# Designing a nanobody against Bradysia odorant-binding protein 43

The target is odorant-binding protein 43 from Bradysia: MKHCLVVLCWIAAVLADEWTVKHSSDLKLARSKCATTLNVPDDAFSNYQQRIFSDSDPLAKAYIGCVFKELGVFGDNGFYVDRVVSQFVTEPADAARLEKCSEKIDTDTSDDIWAFRAFRCFTKVNEPEFYMQLDMTD

Our starting nanobody, numbered sequentially along its chain: EVQLVESGGGLVQPGGSLRLSCVGSGRTSSISGTGWYRQAPGQEPEFLARIYGNGLIVYADSVKGRFTISRDLAKSTVYLQMDYLKPEDTAVYYCNAYIRGSTERAWGQGTQVTVSS

Predicted starting complex, target first:
């Protein structure tokens, strides 16, 4: 173990640390992949691309959860909060709010519910600025 | 692994100052942000300040203007300078760190700050 293949250990550590801030092309790929994986009907996908999500729609919650996983901000044990802040902060004051939004609460009974509640919290109830900034990171 | 150790707590009179230190050891290159929280008995932990790897600094409104976070990268140390202390600042102060590739944070064991005449 002292001399486990240094190159292999180094490569594994480097790969684990490669997350970078995502841009609009990453978002487009994530959206398309998640729509395919979840068999999102064309009319629902059109709504999701226009940022129209119903709070009672389990498919919308699964879609947002999938997109956050594809962007690397949500994982098996919840949010990578440093990544959430790096990805979505626009002013220093937002960071504390983004951290708070990411915390699991008692009503987060599934990953999809958690991700969607956090999404609403990040965007302050469908504020378009959140999506515009992400779309403009090209 | 990353270990964090806080120090610099103690007893101080109202209006006084303290400087807390959070010293990191182990794989400190994996730290992507170090912050301070405090907790009084029977209360929820309160966020105070964080400095991220890219240099972004965030303060809670409750301490803005009185507390200053800074770091010495060569010493793997993050500081919290606390000025104009009030009795309501009495708490155990913890530092924590976000770790790249982890959803968990590293936490220190805490240091007691007591503000009393």
């Amino acid at each position: 173990m002292k001399h486990c293949l240094v190159v292999l250990c180094w490569i594994a550590a480097v790969l684990a640390d490669e997350w970078t801030v995502k841009h609009s092309s990453d978002l487009k790929l994530a959206r398309s992949k998640c729509a395919t994986t979840l068999n999102v009907p064309d009319d629902a996908f059109s709504n999701y691309q226009q940022r129209i999500f119903s709070d009672s729609d389990p498919l919308a919650k699964a879609y947002i959860g999938c997109v956050f996983k594809e962007l690397g901000v949500f994982g098996d044990n919840g949010f990578y909060v440093d990544r959430v802040v790096s990805q979505f902060v626009t002013e220093p004051a937002d960071a504390a709010r983004l951290e708070k939004c990411s915390e699991k609460i008692d009503t987060d009974t599934s990953d999809d519910i958690w991700a969607f509640r956090a999404f609403r919290c990040f965007t302050k109830v469908n504020e378009p600025e959140f999506y515009m900034q992400l779309d403009m990171t090209d | 692994e990353v270990q964090l150790v806080e120090s610099g707590g103690g007893l101080v009179q109202p209006g006084g100052s303290l400087r807390l230190s959070c010293v990191g050891s182990g794989r400190t290159s994996s730290i992507s942000g170090t912050g301070w929280y405090r907790q009084a008995p029977g209360q929820e932990p309160e966020f105070l300040a964080r400095i991220y790897g890219n240099g972004l600094i965030v303060y809670a409104d409750s301490v803005k203007g009185r507390f200053t976070i800074s770091r010495d990268l060569a010493k793997s140390t993050v500081y919290l300078q606390m000025d104009y202390l009030k009795p309501e600042d009495t708490a155990v102060y913890y530092c924590n760190a976000y770790i790249r590739g982890s959803t968990e944070r590293a936490w220190g064991q805490g240091t007691q700050v007591t503000v009393s005449s």

Every structure and binding outcome here comes from computation, with nothing measured.

## Tyr52Ile + Ile57Leu

Now, when it comes to Tyr52Ile + Ile57Leu, predicted binding gets worse than our reference, the best design so far. In the binder's CDR2, Tyr52 rests against target Val85 and hydrogen-bonds to Glu99, while Ile57 only grazes Pro92. The variant cannot be placed reliably. Isoleucine has no hydroxyl to offer Glu99, a plausible cause, though two residues change together.

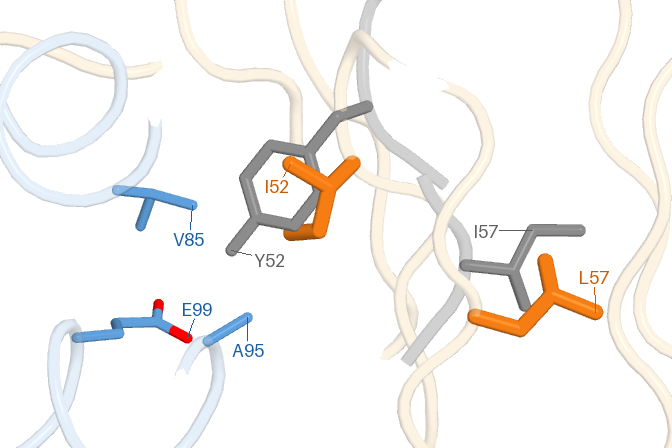
Tyr52Ile + Ile57Leu near target Val85, Ala95 and Glu99, with old side chains gray, new ones orange and target residues blue. Only one of the repeated predictions is pictured each time, with dashes for its possible hydrogen bonds; the description keeps to bonds found in a majority of the models.

## Tyr98Val + Ser102Ala

Carrying Tyr98Val + Ser102Ala, the binder is predicted to bind worse than the reference. Its CDR3 Tyr98 lies against target Val81, Asp82 and Glu99, hydrogen-bonding to the last; Ser102 merely brushes Tyr80. The pose becomes uncertain, perhaps because valine is short and nonpolar.

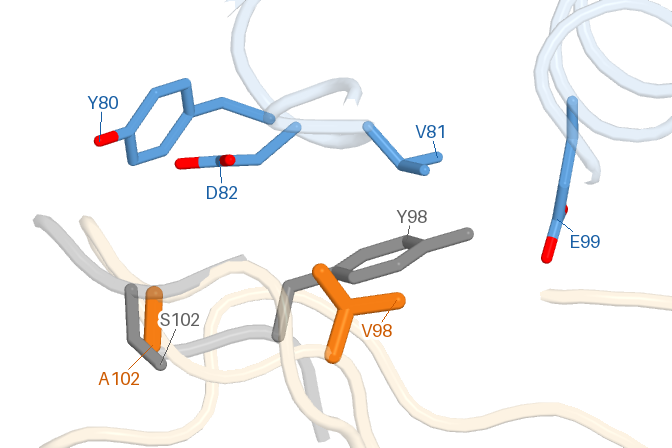
Tyr98Val + Ser102Ala beside target Tyr80, Val81, Asp82 and Glu99.

## Ser32Thr + Thr103Asn

According to the prediction, Ser32Thr + Thr103Asn makes the binder better at holding the target. In CDR1, threonine keeps serine's hydrogen bond and packing with target Asp82. In CDR3, position 103 stays against target Tyr80 but trades packing on Asn77 and Phe79 for a hydrogen bond to the Gly78 backbone. An amide suits exposed loop backbone, although either mutation could supply the gain. This becomes our reference.

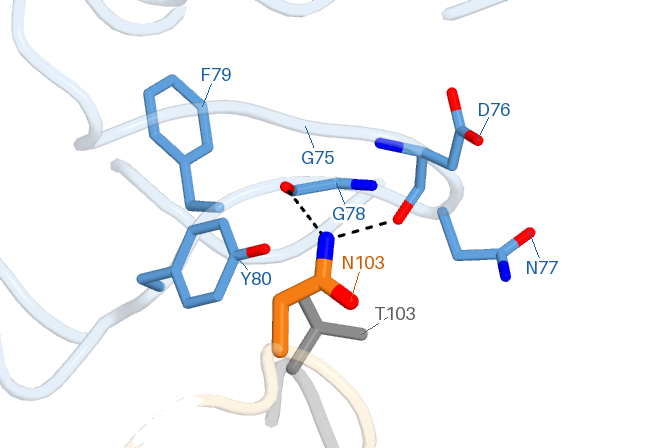
Thr103Asn at the target loop from Gly75 to Tyr80.

## Arg50Phe + Gly101Phe + Asn103Leu

With Arg50Phe + Gly101Phe + Asn103Leu, predicted binding gets far worse, and no dependable pose emerges. The binder's CDR2 Arg50 forms a salt bridge with target Glu99, which phenylalanine cannot do. Leucine lacks the amide that Asn103 offers target Gly78, and a ring replaces Gly101, which skims target Tyr80 and Arg83. Any of these could hurt.

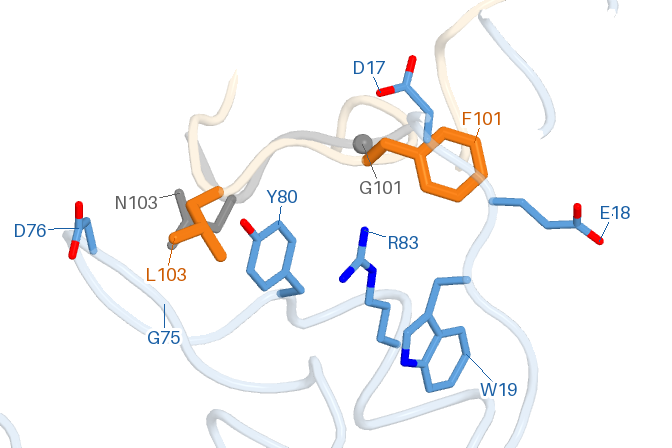
Asn103Leu + Gly101Phe laid onto the earlier pose, near target Glu18, Asp76, Tyr80 and Arg83.

## Leu56Met + Val58Gly + Glu104Arg

Carrying Leu56Met + Val58Gly + Glu104Arg, the binder is expected to bind better. In CDR2, Leu56 contacts target Pro92, and flexible methionine reaches Val89 as well. Gly58 gives up valine's packing on target Ala95 and Ala96, retaining only a light touch on Pro92 and Ala95, while binder Tyr52 gains Ala95. In CDR3, Arg104 loses glutamate's hydrogen bond to target Asn77 and just grazes it.

CDR2 may be settling more comfortably, but we cannot divide the credit. All three mutations join the reference.

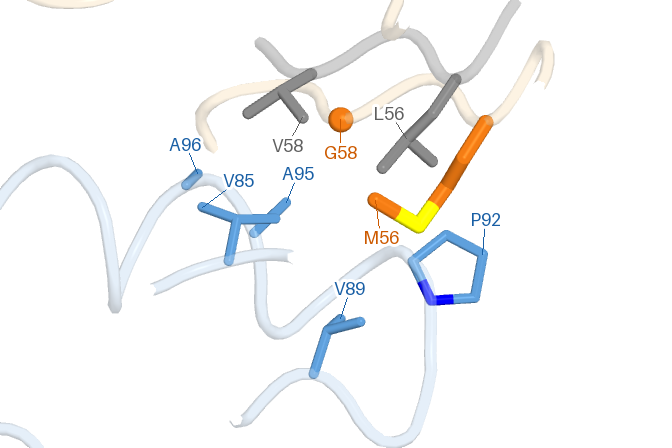
Leu56Met + Val58Gly facing target Val85, Val89, Pro92, Ala95 and Ala96.

## Arg50Asn + Tyr52Leu + Met56Trp

The prediction is that Arg50Asn + Tyr52Leu + Met56Trp makes the binder much worse at holding the target. Its placement is unresolved. A charge and a hydroxyl facing target Glu99 both disappear, and tryptophan may be too bulky for Val89 and Pro92.

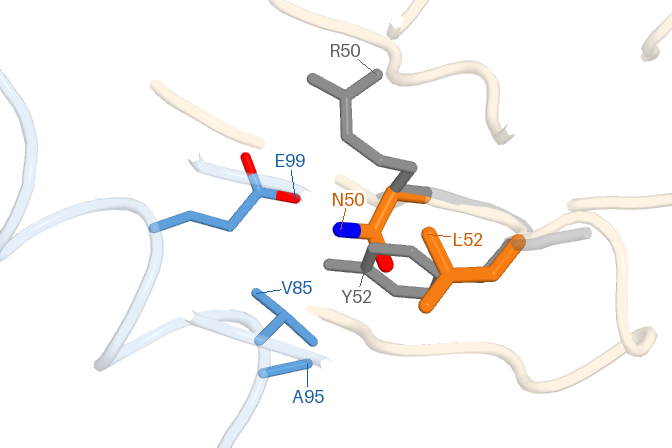
Tyr52Leu + Arg50Asn laid onto the earlier pose, near target Val85, Ala95 and Glu99.

## Tyr52Val

Now, when it comes to Tyr52Val, predicted binding falls sharply. Here a single mutation is enough to unsettle the pose. Tyrosine covers target Val85 and Ala95 while bonding to Glu99, so valine presumably lacks the reach, the hydroxyl or both.

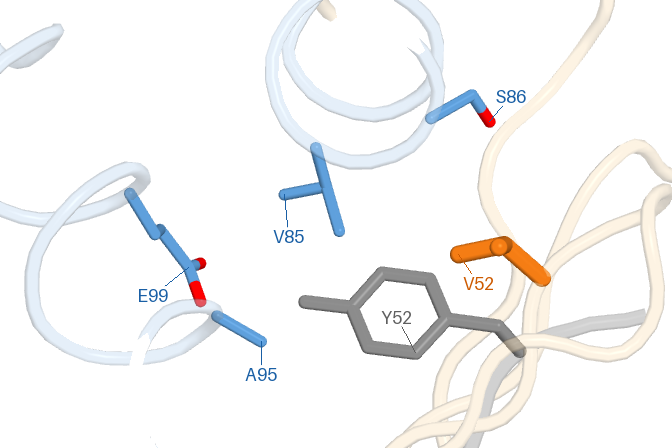
Tyr52Val near target Val85, Ser86, Ala95 and Glu99.

## Asn103His

Carrying Asn103His, the binder is predicted to bind far worse, with no trustworthy pose. Histidine can donate a hydrogen bond too, but its larger ring may not fit where asparagine meets the target's Gly78 backbone and Tyr80.

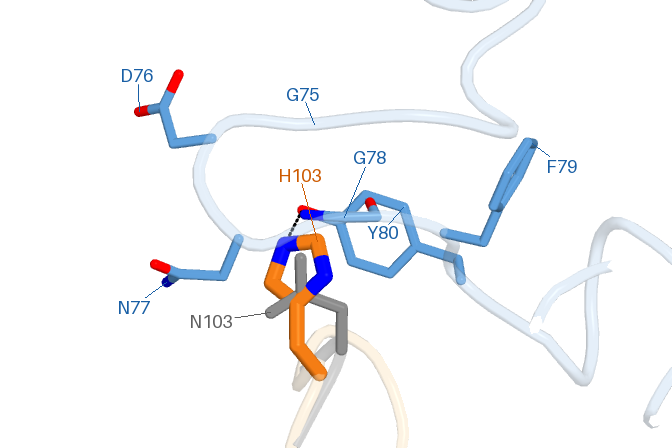
Asn103His beside target residues Gly75 to Tyr80.

## Ile57Leu + Gly58Ser + Gly101Tyr

According to the prediction, Ile57Leu + Gly58Ser + Gly101Tyr leaves the binder much worse at holding the target. The original residues make only glancing contacts: Ile57 and Gly58 around target Pro92, and Gly101 at Tyr80 and Arg83. Those contacts don't explain why the pose becomes doubtful, though the glycines may provide room or backbone freedom.

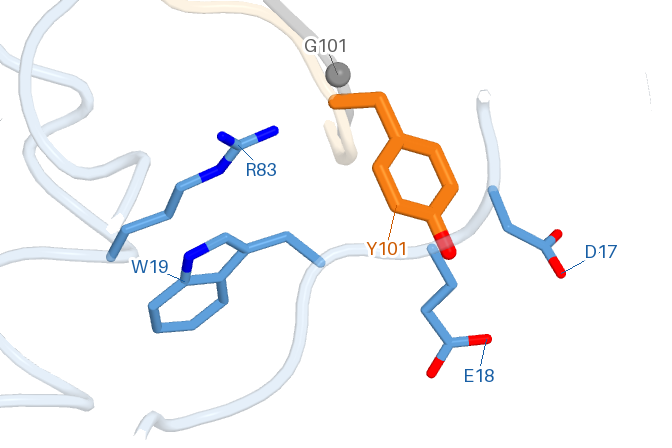
Gly101Tyr near target Asp17, Glu18, Trp19 and Arg83.

## Arg50Val + Gly101Ser

For Arg50Val + Gly101Ser, computed binding gets far worse, and the binder has no clear placement. Valine cannot form the salt bridge to target Glu99. That is a likely cost, but even a small serine could disturb CDR3.

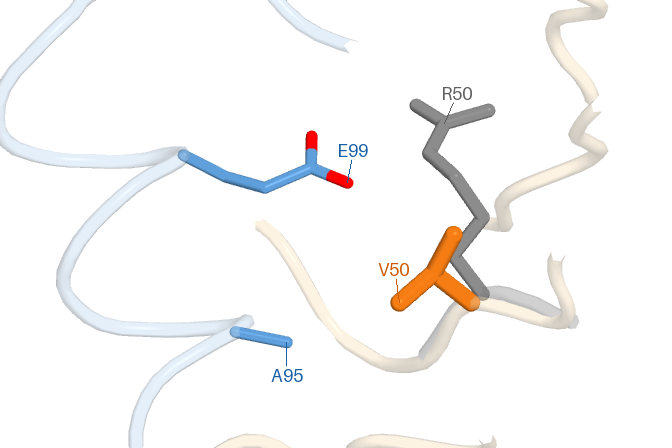
Arg50Val laid onto the earlier pose, beside target Ala95 and Glu99.

## Gly58Ile

Carrying Gly58Ile, the binder is expected to bind worse. Isoleucine does pack against target Ala95 and Ala96. Elsewhere, though, binder Tyr37 loses its hydrogen bond to target Glu103, Phe47 leaves Glu99, and Met56 leaves Val89. The added bulk seems to gain local contact by displacing its neighbors.

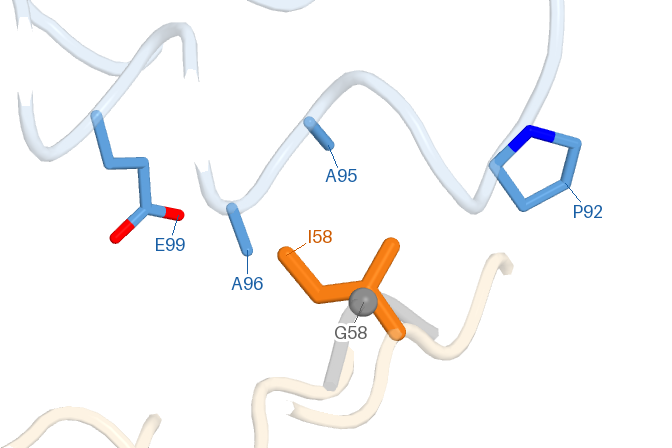
Gly58Ile facing target Pro92, Ala95, Ala96 and Glu99.

## Tyr52Glu + Tyr98Arg + Ser102Pro

In the prediction, Tyr52Glu + Tyr98Arg + Ser102Pro makes the binder far worse at holding the target, and its pose is unreliable. Both tyrosines that bond to target Glu99 are gone. The new glutamate may repel that residue, and proline, replacing a serine that brushes target Tyr80, may constrain CDR3.

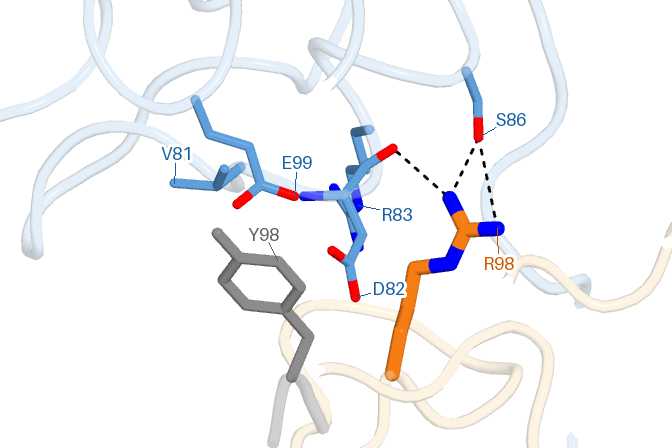
Tyr98Arg near target Val81, Asp82, Arg83 and Glu99.

## Arg50Thr + Tyr98Leu

Now, when it comes to Arg50Thr + Tyr98Leu, predicted binding gets worse. Thr50 offers target Glu99 a hydrogen bond in place of the salt bridge. Leu98 keeps Val81 and Asp82 but loses Glu99. Binder Arg105 picks up a salt bridge to Glu99, and Asn103 packs against target Gly78, apparently without making up the difference.

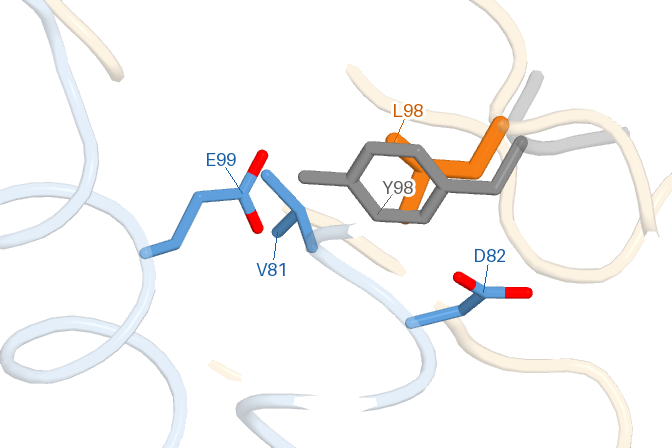
Tyr98Leu beside target Val81, Asp82 and Glu99.

## Arg105Ala

Carrying Arg105Ala, the binder is predicted to bind far better. In the reference, this CDR3 arginine forms a salt bridge with target Glu103. Alanine makes no lasting contact, and binder Tyr37 also loses its hydrogen bond to Glu103. The contacts don't explain the gain, but they suggest Glu103 is a dispensable partner. We adopt this variant as the reference.

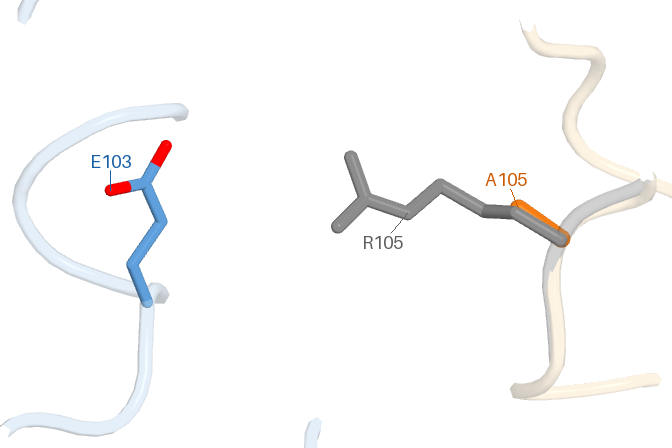
Arg105Ala opposite target Glu103.

## Tyr52Arg + Asn103Thr

According to the prediction, Tyr52Arg + Asn103Thr makes the binder much worse at holding the target, with an uncertain pose. Arginine could complement target Glu99 but may fit Val85 and Ala95 poorly. Returning to threonine also removes the amide that bonds to target Gly78.

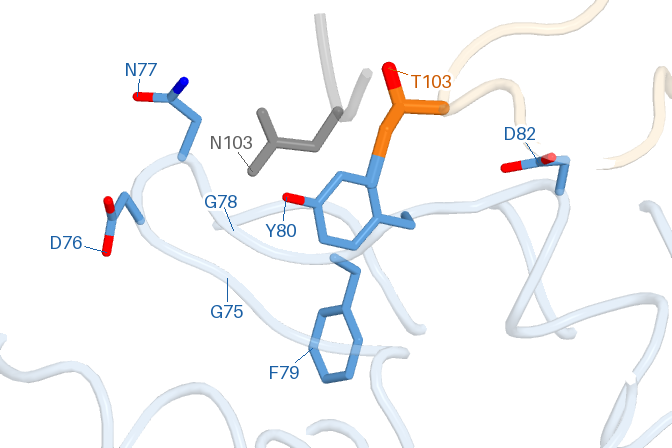
Asn103Thr near target residues Gly75 to Tyr80 and Asp82.

## Tyr98Met + Ile99His

With Tyr98Met + Ile99His, expected binding drops steeply, and we cannot place the binder dependably. Methionine lacks the ring and hydroxyl that meet target Val81, Asp82 and Glu99. Binder Ile99 only skims Asp82, but its replacement may contribute.

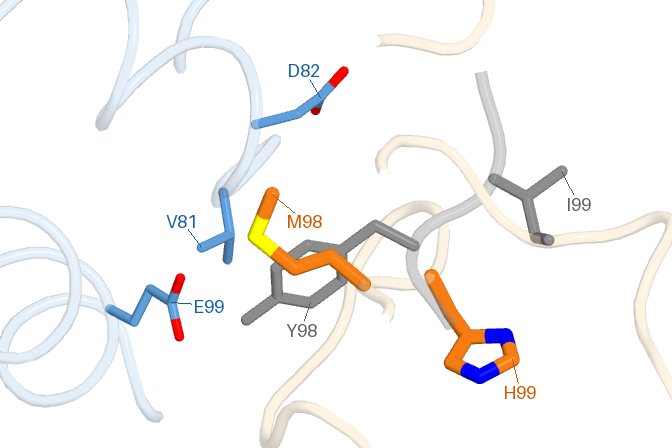
Tyr98Met + Ile99His beside target Val81, Asp82 and Glu99.

## Arg100Gln

Carrying Arg100Gln, the binder is predicted to bind worse. Both side chains at this CDR3 position just graze target Glu18, so direct contact explains little. Arginine's charge may help at a distance on this acidic surface.

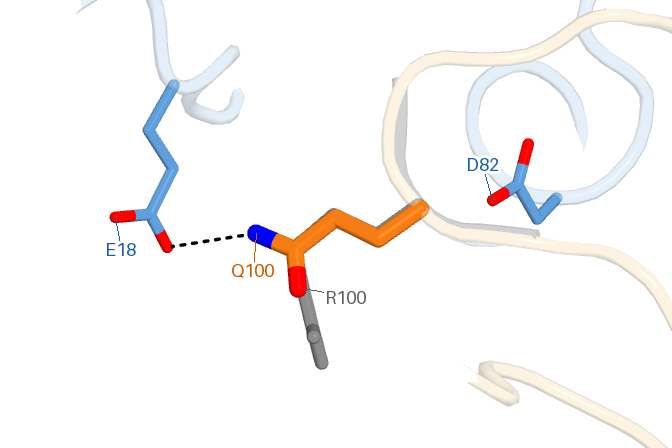
Arg100Gln near target Glu18 and Asp82.

## Arg50Ser + Tyr98Phe

The prediction says Arg50Ser + Tyr98Phe makes the binder far worse at holding the target, and no convincing pose remains. Phenylalanine keeps the ring but drops the hydroxyl, while serine drops the charge. Both changes remove groups that engage target Glu99, so we cannot single one out.

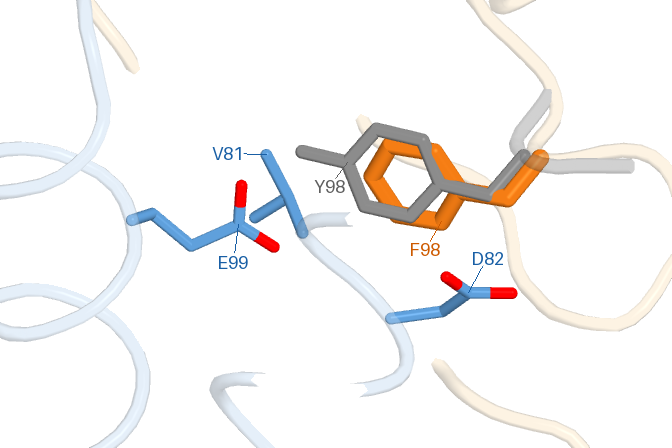
Tyr98Phe laid onto the earlier pose, beside target Val81, Asp82 and Glu99.

## What this target wants

The best design carries Ser32Thr + Leu56Met + Val58Gly + Thr103Asn + Glu104Arg + Arg105Ala. Its interface is modeled with confidence, and its predicted binding is far better than at the start.

Here is its sequence: EVQLVESGGGLVQPGGSLRLSCVGSGRTSSITGTGWYRQAPGQEPEFLARIYGNGMIGYADSVKGRFTISRDLAKSTVYLQMDYLKPEDTAVYYCNAYIRGSNRAAWGQGTQVTVSS

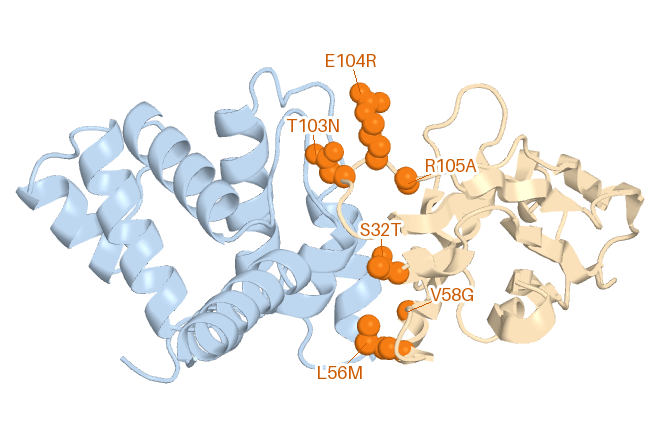
The final complex, with the target pale blue, the binder pale orange and side chains that differ from the start as orange spheres.

The predictions favor surrounding target Glu99 with a positive charge from binder Arg50 and hydroxyls from Tyr52 and Tyr98. The tyrosine rings also cover nearby helical surface, and framework Phe47 rests against target Ala96 and Glu99. Every variant replacing Arg50 or either tyrosine fares worse, although only Tyr52 is tested alone.

Around that center, they favor a small hydroxyl-bearing residue at binder position 32 for target Asp82, a flexible hydrophobe at 56 for Val89 and Pro92, and asparagine at 103 for the Gly78 backbone and Tyr80. Each of these arrives with other mutations, so its individual benefit is uncertain.

On the binder, the predictions also favor keeping Arg100 and, more tentatively, Gly101, and avoiding bulk at 58 or histidine at 103. At position 105 they strongly prefer alanine to arginine, even at the cost of a salt bridge.